# Side-chain replacements in a minibinder for a Roadblock/LAMTOR2 domain-containing protein

Our target was a Roadblock/LAMTOR2 domain-containing protein from Deinococcus radiodurans.

Target sequence: MRHFPASLWSCESCGGFLLCLKRRPVLSASVAASVPFALQRSFPMTMLSKPERLKSILQNLRISLPELRGAMVATTDGLPIAQAFSDNTDANRVAAMAATALGLGKRINDTLGTGSLNEMSVSGVDGQVFIYSVGAKGVLAVVAPAGTNLGLLHMEARDAAQAVASVL

Starting minibinder: DRNIKVDAEAERLPGDRFRAVMLFRFPSGETIEQDYILTRDSDGNWYDPFLPLNRREQALFKHIGEQLEKDPTVRLTGYDLNQ

Predicted starting complex, target first:
Amino acid sequence: MRHFPASLWSCESCGGFLLCLKRRPVLSASVAASVPFALQRSFPMTMLSKPERLKSILQNLRISLPELRGAMVATTDGLPIAQAFSDNTDANRVAAMAATALGLGKRINDTLGTGSLNEMSVSGVDGQVFIYSVGAKGVLAVVAPAGTNLGLLHMEARDAAQAVASVL
Amino acid sequence: DRNIKVDAEAERLPGDRFRAVMLFRFPSGETIEQDYILTRDSDGNWYDPFLPLNRREQALFKHIGEQLEKDPTVRLTGYDLNQ
């Protein structure tokens, strides 16, 4: 059973700093004490596993671009590491396809002499998929519906890709 | 339009930092909970070293930070994360 930090906000504005911080909630049968959200979490981001940290980055990307269908991080070998989709997207299939597409994109750039692969996209009538190379062995896939502001998408996705690279 | 609503609870930390726990509510009814540790950059703006902040989140954290100068804790309900 999860232990609740025993605090209850009972202070008025005057003199309340010490009383608010030290007062524990009283759990009564008739009234449930309100527990602040900040006291329900005890783990900083640095103590989370890599997949958990990556999921937080992907969820923040979804918050930044609410219209996104979702995003995921995978290895270049096609193994999903983290995902945040608004629907029942098949993460294993998407990870495999994204890694294959990135590999093909690298091969195209090598053949045509256009340099290291930065990103690629697949555009459909109802949306787009953007695939970013992240670090040496990472892939970020971002799925957006038609009509998404692409300038904003690329700006937010590049920030997310940088954050992902620092975790991998 | 498709605005996200935010409930937030924040508390001042030592070292000119604060912690914020955010509950983001999408128009669909889906919720996402995120936990932030905010610190100041060299320009005095709030940032989280592990999560990139968009401009709307930066404005919200500026608002929270200003309130935390007056009280060691802040609670917001139904804040409209505009866009």

Every structure and binding outcome here was computed, and none was measured experimentally.

## Round 1: Glu33Thr

We begin with Glu33Thr, which was predicted to leave binding about the same as in the starting design, our first parent. On the binder's third strand, glutamate had only grazed the target's Gln59, and threonine did likewise. This side chain probably had little to contribute, and the parent stayed.

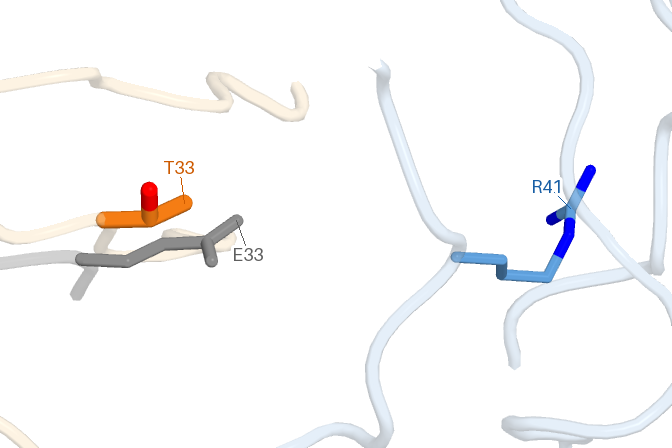
Glu33Thr near target Arg41, with the old side chain gray, the new one orange and target residues blue. Here and below, any dashes link polar atoms that lie close in one sampled model; the description keeps to bonds found in a majority of the models.

## Round 2: Arg2Ala, Asn54Leu and Lys70Val

Arg2Ala, Asn54Leu and Lys70Val together made no appreciable difference to predicted binding. In a binder loop, Asn54 had hydrogen-bonded to target Ser64, whereas leucine, which lacks a polar side chain, just brushed target Asn60. Binder positions 2 and 70 had little or no contact either way. A new salt bridge from binder Arg55 to target Asp159 may have offset the lost bond. We kept the parent.

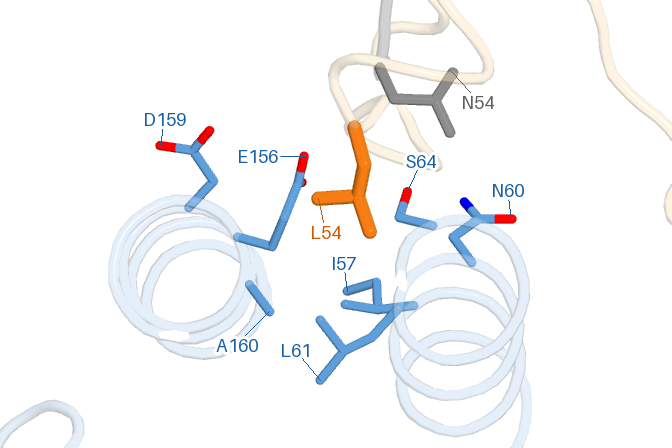
Asn54Leu among target residues including Asn60, Leu61 and Ser64.

## Round 3: Leu53Asn

The single replacement Leu53Asn was predicted to strengthen binding greatly. In this binder loop, leucine had found no lasting partner, while asparagine came lightly against the target's Glu156 and Asp159. A small polar amide plausibly suited that acidic patch better than a hydrocarbon did.

So light a contact hardly explained the whole gain, and the binder also resettled. Its Ile32 met target Arg62, its Gln34 hydrogen-bonded to target Gln59, and its Pro52 reached target Ile57, although its Tyr36 lost a bond to target Asn60. This design became the parent.

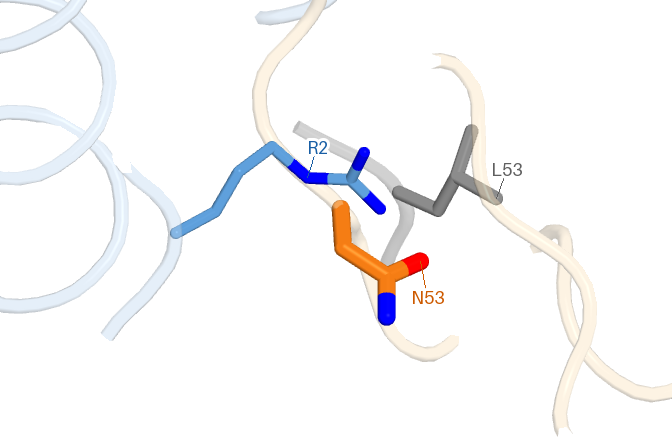
Leu53Asn with target Arg2, the old binder superimposed on the new pose.

## Round 4: Arg2His, Asp48Asn and Pro52Val

Predicted binding weakened with Arg2His, Asp48Asn and Pro52Val, all in binder loops. In this parent, binder Arg2 formed a salt bridge with target Glu67, which histidine did not retain. Binder Pro52 had nestled against the target's Ile57, Asp159 and Ala163; valine kept only Asp159, along with the backbone bond to target Asn60. Binder position 48 lost a faint contact. The missing bridge and the looser fit could each have mattered, and we dropped all three replacements.

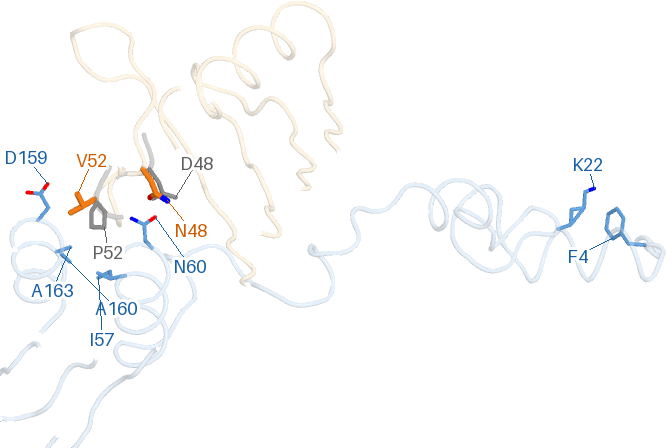
Pro52Val and Asp48Asn with target residues including Lys22, Ile57, Asn60, Asp159 and Ala163.

## Round 5: Glu11Arg, Phe50Asn and Asn53Leu

Combining Glu11Arg, Phe50Asn and Asn53Leu was predicted to weaken binding sharply. On the binder's first strand, position 11 traded target Phe37 for Leu39, while loop position 50 moved from target Ile57 to Met45. Restoring leucine at binder position 53 removed the approach to the acidic patch, and the contacts gained elsewhere in round 3 vanished. That made the reversal a likely contributor, though not an isolated one. The parent stood.

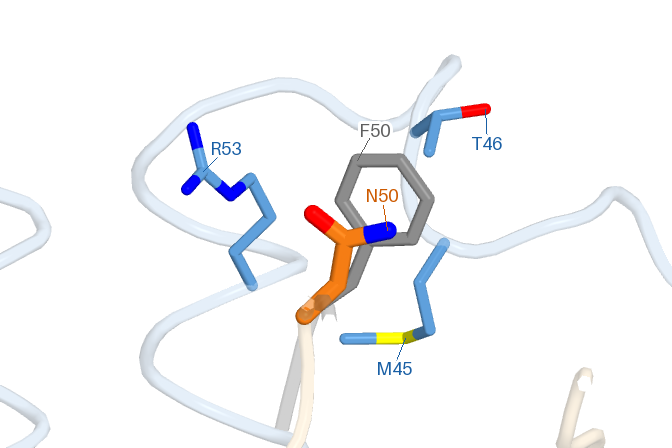
Phe50Asn beside target Met45, Thr46 and Arg53, with the old binder overlaid on the new pose.

## Round 6: Arg2Lys, Glu33Arg and Asn53Leu

With Arg2Lys, Glu33Arg and Asn53Leu, the prediction was for weaker binding. Lysine kept the charge at binder position 2 but missed the salt bridge to target Glu67. Binder position 33 exchanged its backbone bond to target Gln59 for a bond to the backbone of target Arg41, and binder Leu53 again had no stable partner. Any of these could have contributed, and none was carried forward.

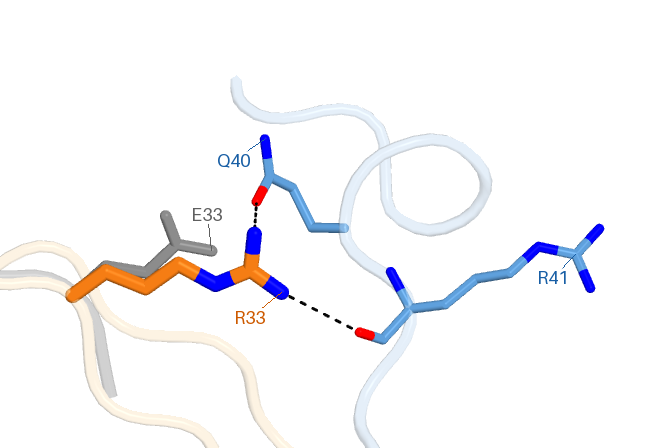
Glu33Arg near target Gln40 and Arg41, with the old binder aligned to the new pose.

## Round 7: Phe24Arg

Phe24Arg, on the binder's second strand, was predicted to weaken binding severely. Both side chains lay against target Ile63, but arginine put a charge where an aromatic ring had covered a hydrophobic residue. The binder moved, its Phe26 leaving target Pro66 and its Gln34 losing a bond to the backbone of target Ser56. We can infer that the chemistry of a contact mattered as well as its presence. The parent kept Phe24.

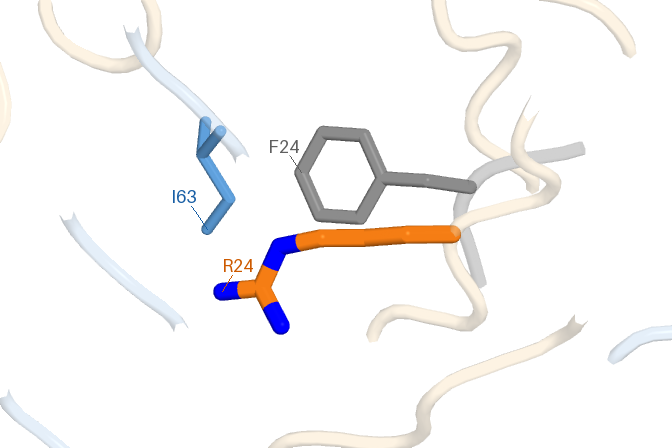
Phe24Arg next to target Ile63.

## Round 8: Arg19Ser, Leu51Lys and Asn53Leu

Arg19Ser, Leu51Lys and Asn53Leu brought a large drop in predicted binding strength. On the binder's second strand, Arg19 had rested against target Phe37, which the shorter serine scarcely reached. Binder Leu51 had covered target Ser56 and Ile57; lysine hydrogen-bonded to the serine but abandoned the isoleucine. Lost nonpolar contact may have compounded the removal of binder Asn53 from the acidic patch. We discarded the set.

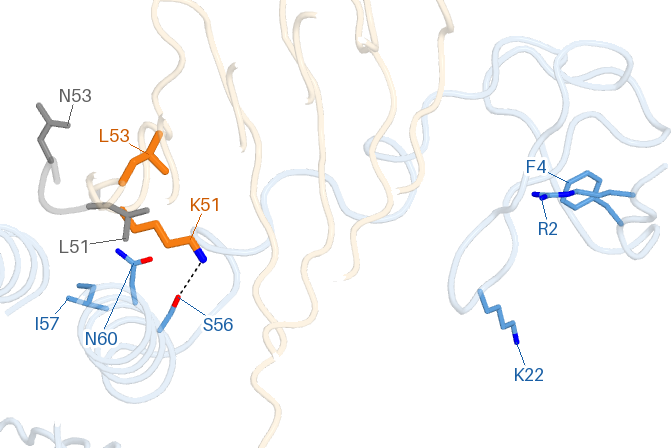
Leu51Lys and Asn53Leu with target residues including Ser56, Ile57 and Asn60.

## Round 9: Leu38Phe, Phe50Asn and Glu57Leu

Together, Leu38Phe, Phe50Asn and Glu57Leu were predicted to strengthen binding. Position 38, on the binder's third strand, had no persistent target contact before or after. Binder position 50 swapped a glancing contact with target Ile57 for one with Met45. In the binder's helix, Glu57 had leaned on target Ile63, while leucine only skimmed Ile63 and Asn60.

These contacts explained little, and the benefit may have been indirect. Binder Tyr36 regained its bond to target Asn60, binder Leu51 returned to target Met45, and binder Pro52 added target Ala160. No single replacement could take the credit, and all three entered the new parent.

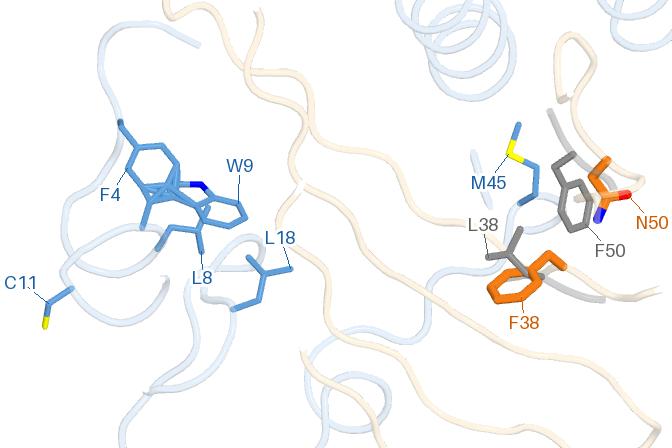
Phe50Asn and Leu38Phe with target residues including Trp9, Leu18 and Met45.

## Round 10: Arg19Glu, Val21Asn and Glu30Lys

Binding was predicted to be much weaker after Arg19Glu, Val21Asn and Glu30Lys. On the binder's second strand, position 19 remained peripheral, but polar Asn21 gave up valine's contact with target Phe37. On its third strand, Glu30 had formed a salt bridge with target Arg62; lysine bonded to the backbone of target Ser86 instead. Losing both a hydrophobic contact and a charge pair offered a plausible explanation. The parent was retained.

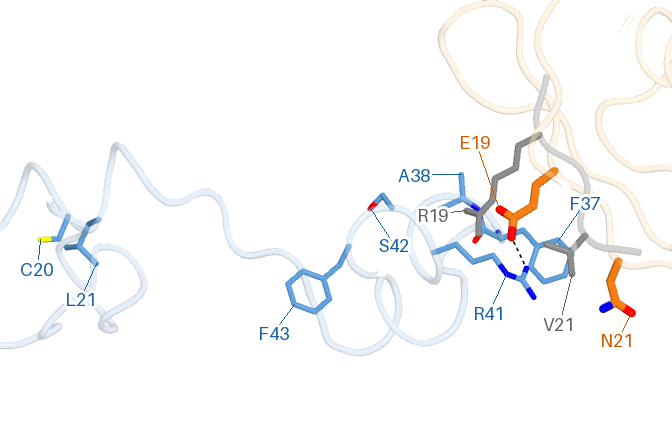
Arg19Glu and Val21Asn near target Phe37, Ala38, Arg41, Ser42 and Phe43.

## Round 11: Asp7Pro, Leu23Val and Phe26Leu

Asp7Pro, Leu23Val and Phe26Leu were predicted to weaken binding substantially. Binder Phe26, on the second strand, had spanned the target's Arg62, Ile63 and Pro66, whereas the smaller leucine merely grazed Arg62 and Pro66. That suggested a need for the broad ring. Binder positions 7 and 23 stayed clear of the target, but proline could have disturbed the first strand, so the blame could not be pinned down. We stayed with the parent.

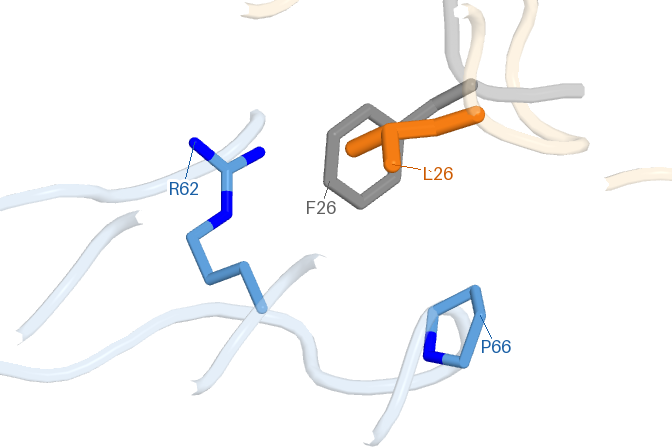
Phe26Leu beside target Arg62 and Pro66, with the old binder superimposed on the new pose.

## Round 12: Arg55Tyr

For Arg55Tyr, in the binder's helix, the computed outcome was weaker binding. Arginine had made a salt bridge with target Glu156, and neutral tyrosine hardly touched that residue. Binder Asn54 gained hydrogen bonds to target Asn60, but these apparently did not make up for the lost charge pair and other contacts that slipped. Arg55 remained in the parent.

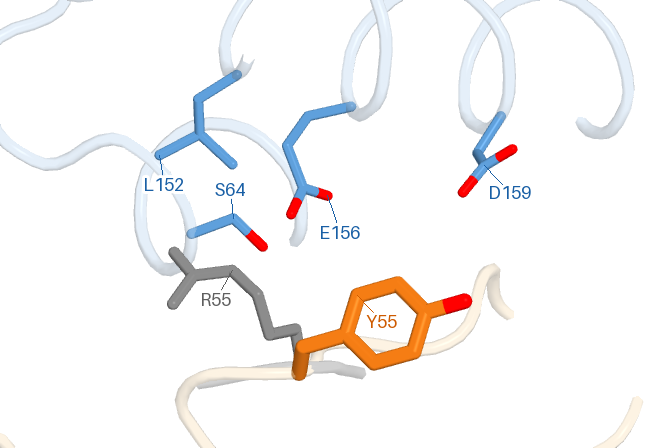
Arg55Tyr among target Ser64, Leu152, Glu156 and Asp159.

## Round 13: Glu33Arg, Asn50Arg and Thr77Leu

Glu33Arg, Asn50Arg and Thr77Leu left predicted binding essentially unchanged. Binder position 33 kept its bond to target Gln59 through the backbone, which needs no particular side chain. Binder Arg50 hydrogen-bonded to the backbone of target Met45 but sat near the positive charge of target Arg53, so attraction and repulsion may have cancelled. Binder position 77 remained off the interface. The parent did not change.

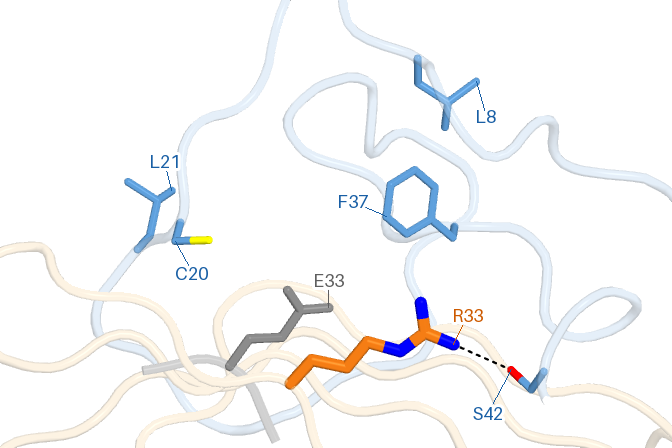
Glu33Arg with target residues including Cys20, Leu21, Phe37 and Ser42.

## Round 14: Arg75Met

Arg75Met, on the binder's fifth strand, was predicted neither to strengthen nor to weaken binding noticeably. Arginine had lain against Phe17 in a target loop, and methionine made no lasting contact. That interaction therefore seemed dispensable, but with nothing gained we kept the parent.

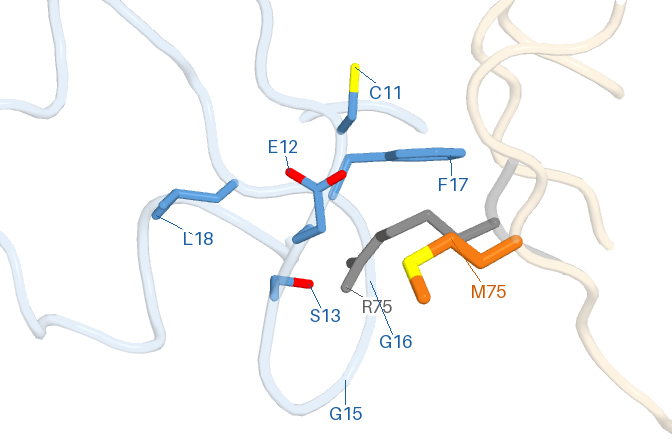
Arg75Met near target residues including Gly16, Phe17 and Leu18.

## Round 15: Gln34Val

Gln34Val was predicted to weaken binding dramatically. From the binder's third strand, glutamine had hydrogen-bonded to target Gln59 and to both the backbone and side chain of target Ser56. Valine, short and nonpolar, could do none of this and only brushed Gln59. Binder Glu33 and Tyr36 lost their hydrogen bonds too, suggesting that the glutamine helped hold the strand against the target helix. We set this replacement aside.

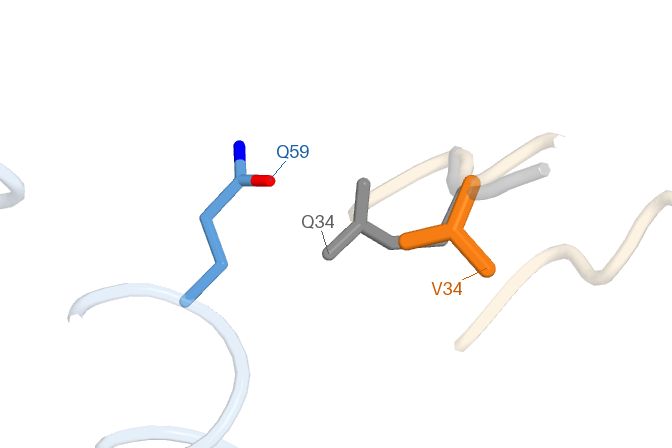
Gln34Val beside target Gln59, with the old binder overlaid on the new pose.

## The resulting design

The best design was the parent from round 9, carrying Leu38Phe, Phe50Asn, Leu53Asn and Glu57Leu. It was predicted to bind far more strongly than the start, with a confidently modelled interface in which binder Asn53 hydrogen-bonded to target Glu156 and lay against target Leu61.

Final sequence: DRNIKVDAEAERLPGDRFRAVMLFRFPSGETIEQDYIFTRDSDGNWYDPNLPNNRRLQALFKHIGEQLEKDPTVRLTGYDLNQ

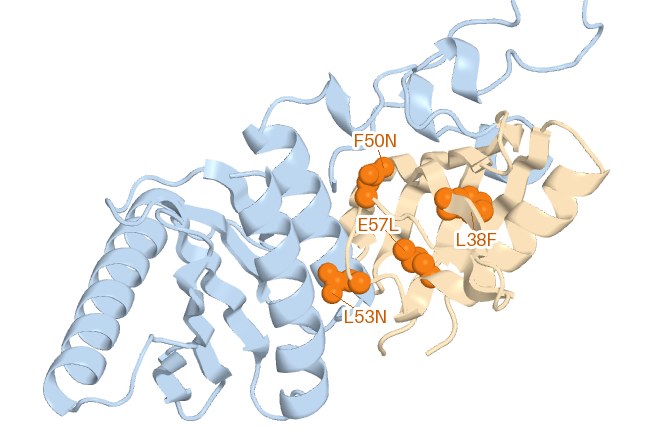
The whole final complex, with the target pale blue, the binder pale orange and side chains that differ from the start as orange spheres.

## What this target wants from a binder

The predictions favored a binder that covered the target helix around Ser56 to Ile63 with matching chemistry. Single replacements gave the clearest evidence: phenylalanine at binder position 24 against target Ile63, glutamine at 34 to hydrogen-bond with target Ser56 and Gln59, and asparagine at 53 and arginine at 55 facing target Glu156.

Grouped replacements gave more tentative support for binder Phe26 across target Arg62, Ile63 and Pro66, binder Leu51 and Pro52 around target Ile57, and binder Val21 on target Phe37. The same held for salt bridges from binder Glu30 to target Arg62 and binder Arg2 to target Glu67. Binder positions 33, 50 and 75 appeared more tolerant.

The predictions argued against putting a charge on the target's Ile63 from position 24, shrinking the ring at 26, removing the amide at 34, or offering the acidic patch a leucine at 53 or a tyrosine at 55.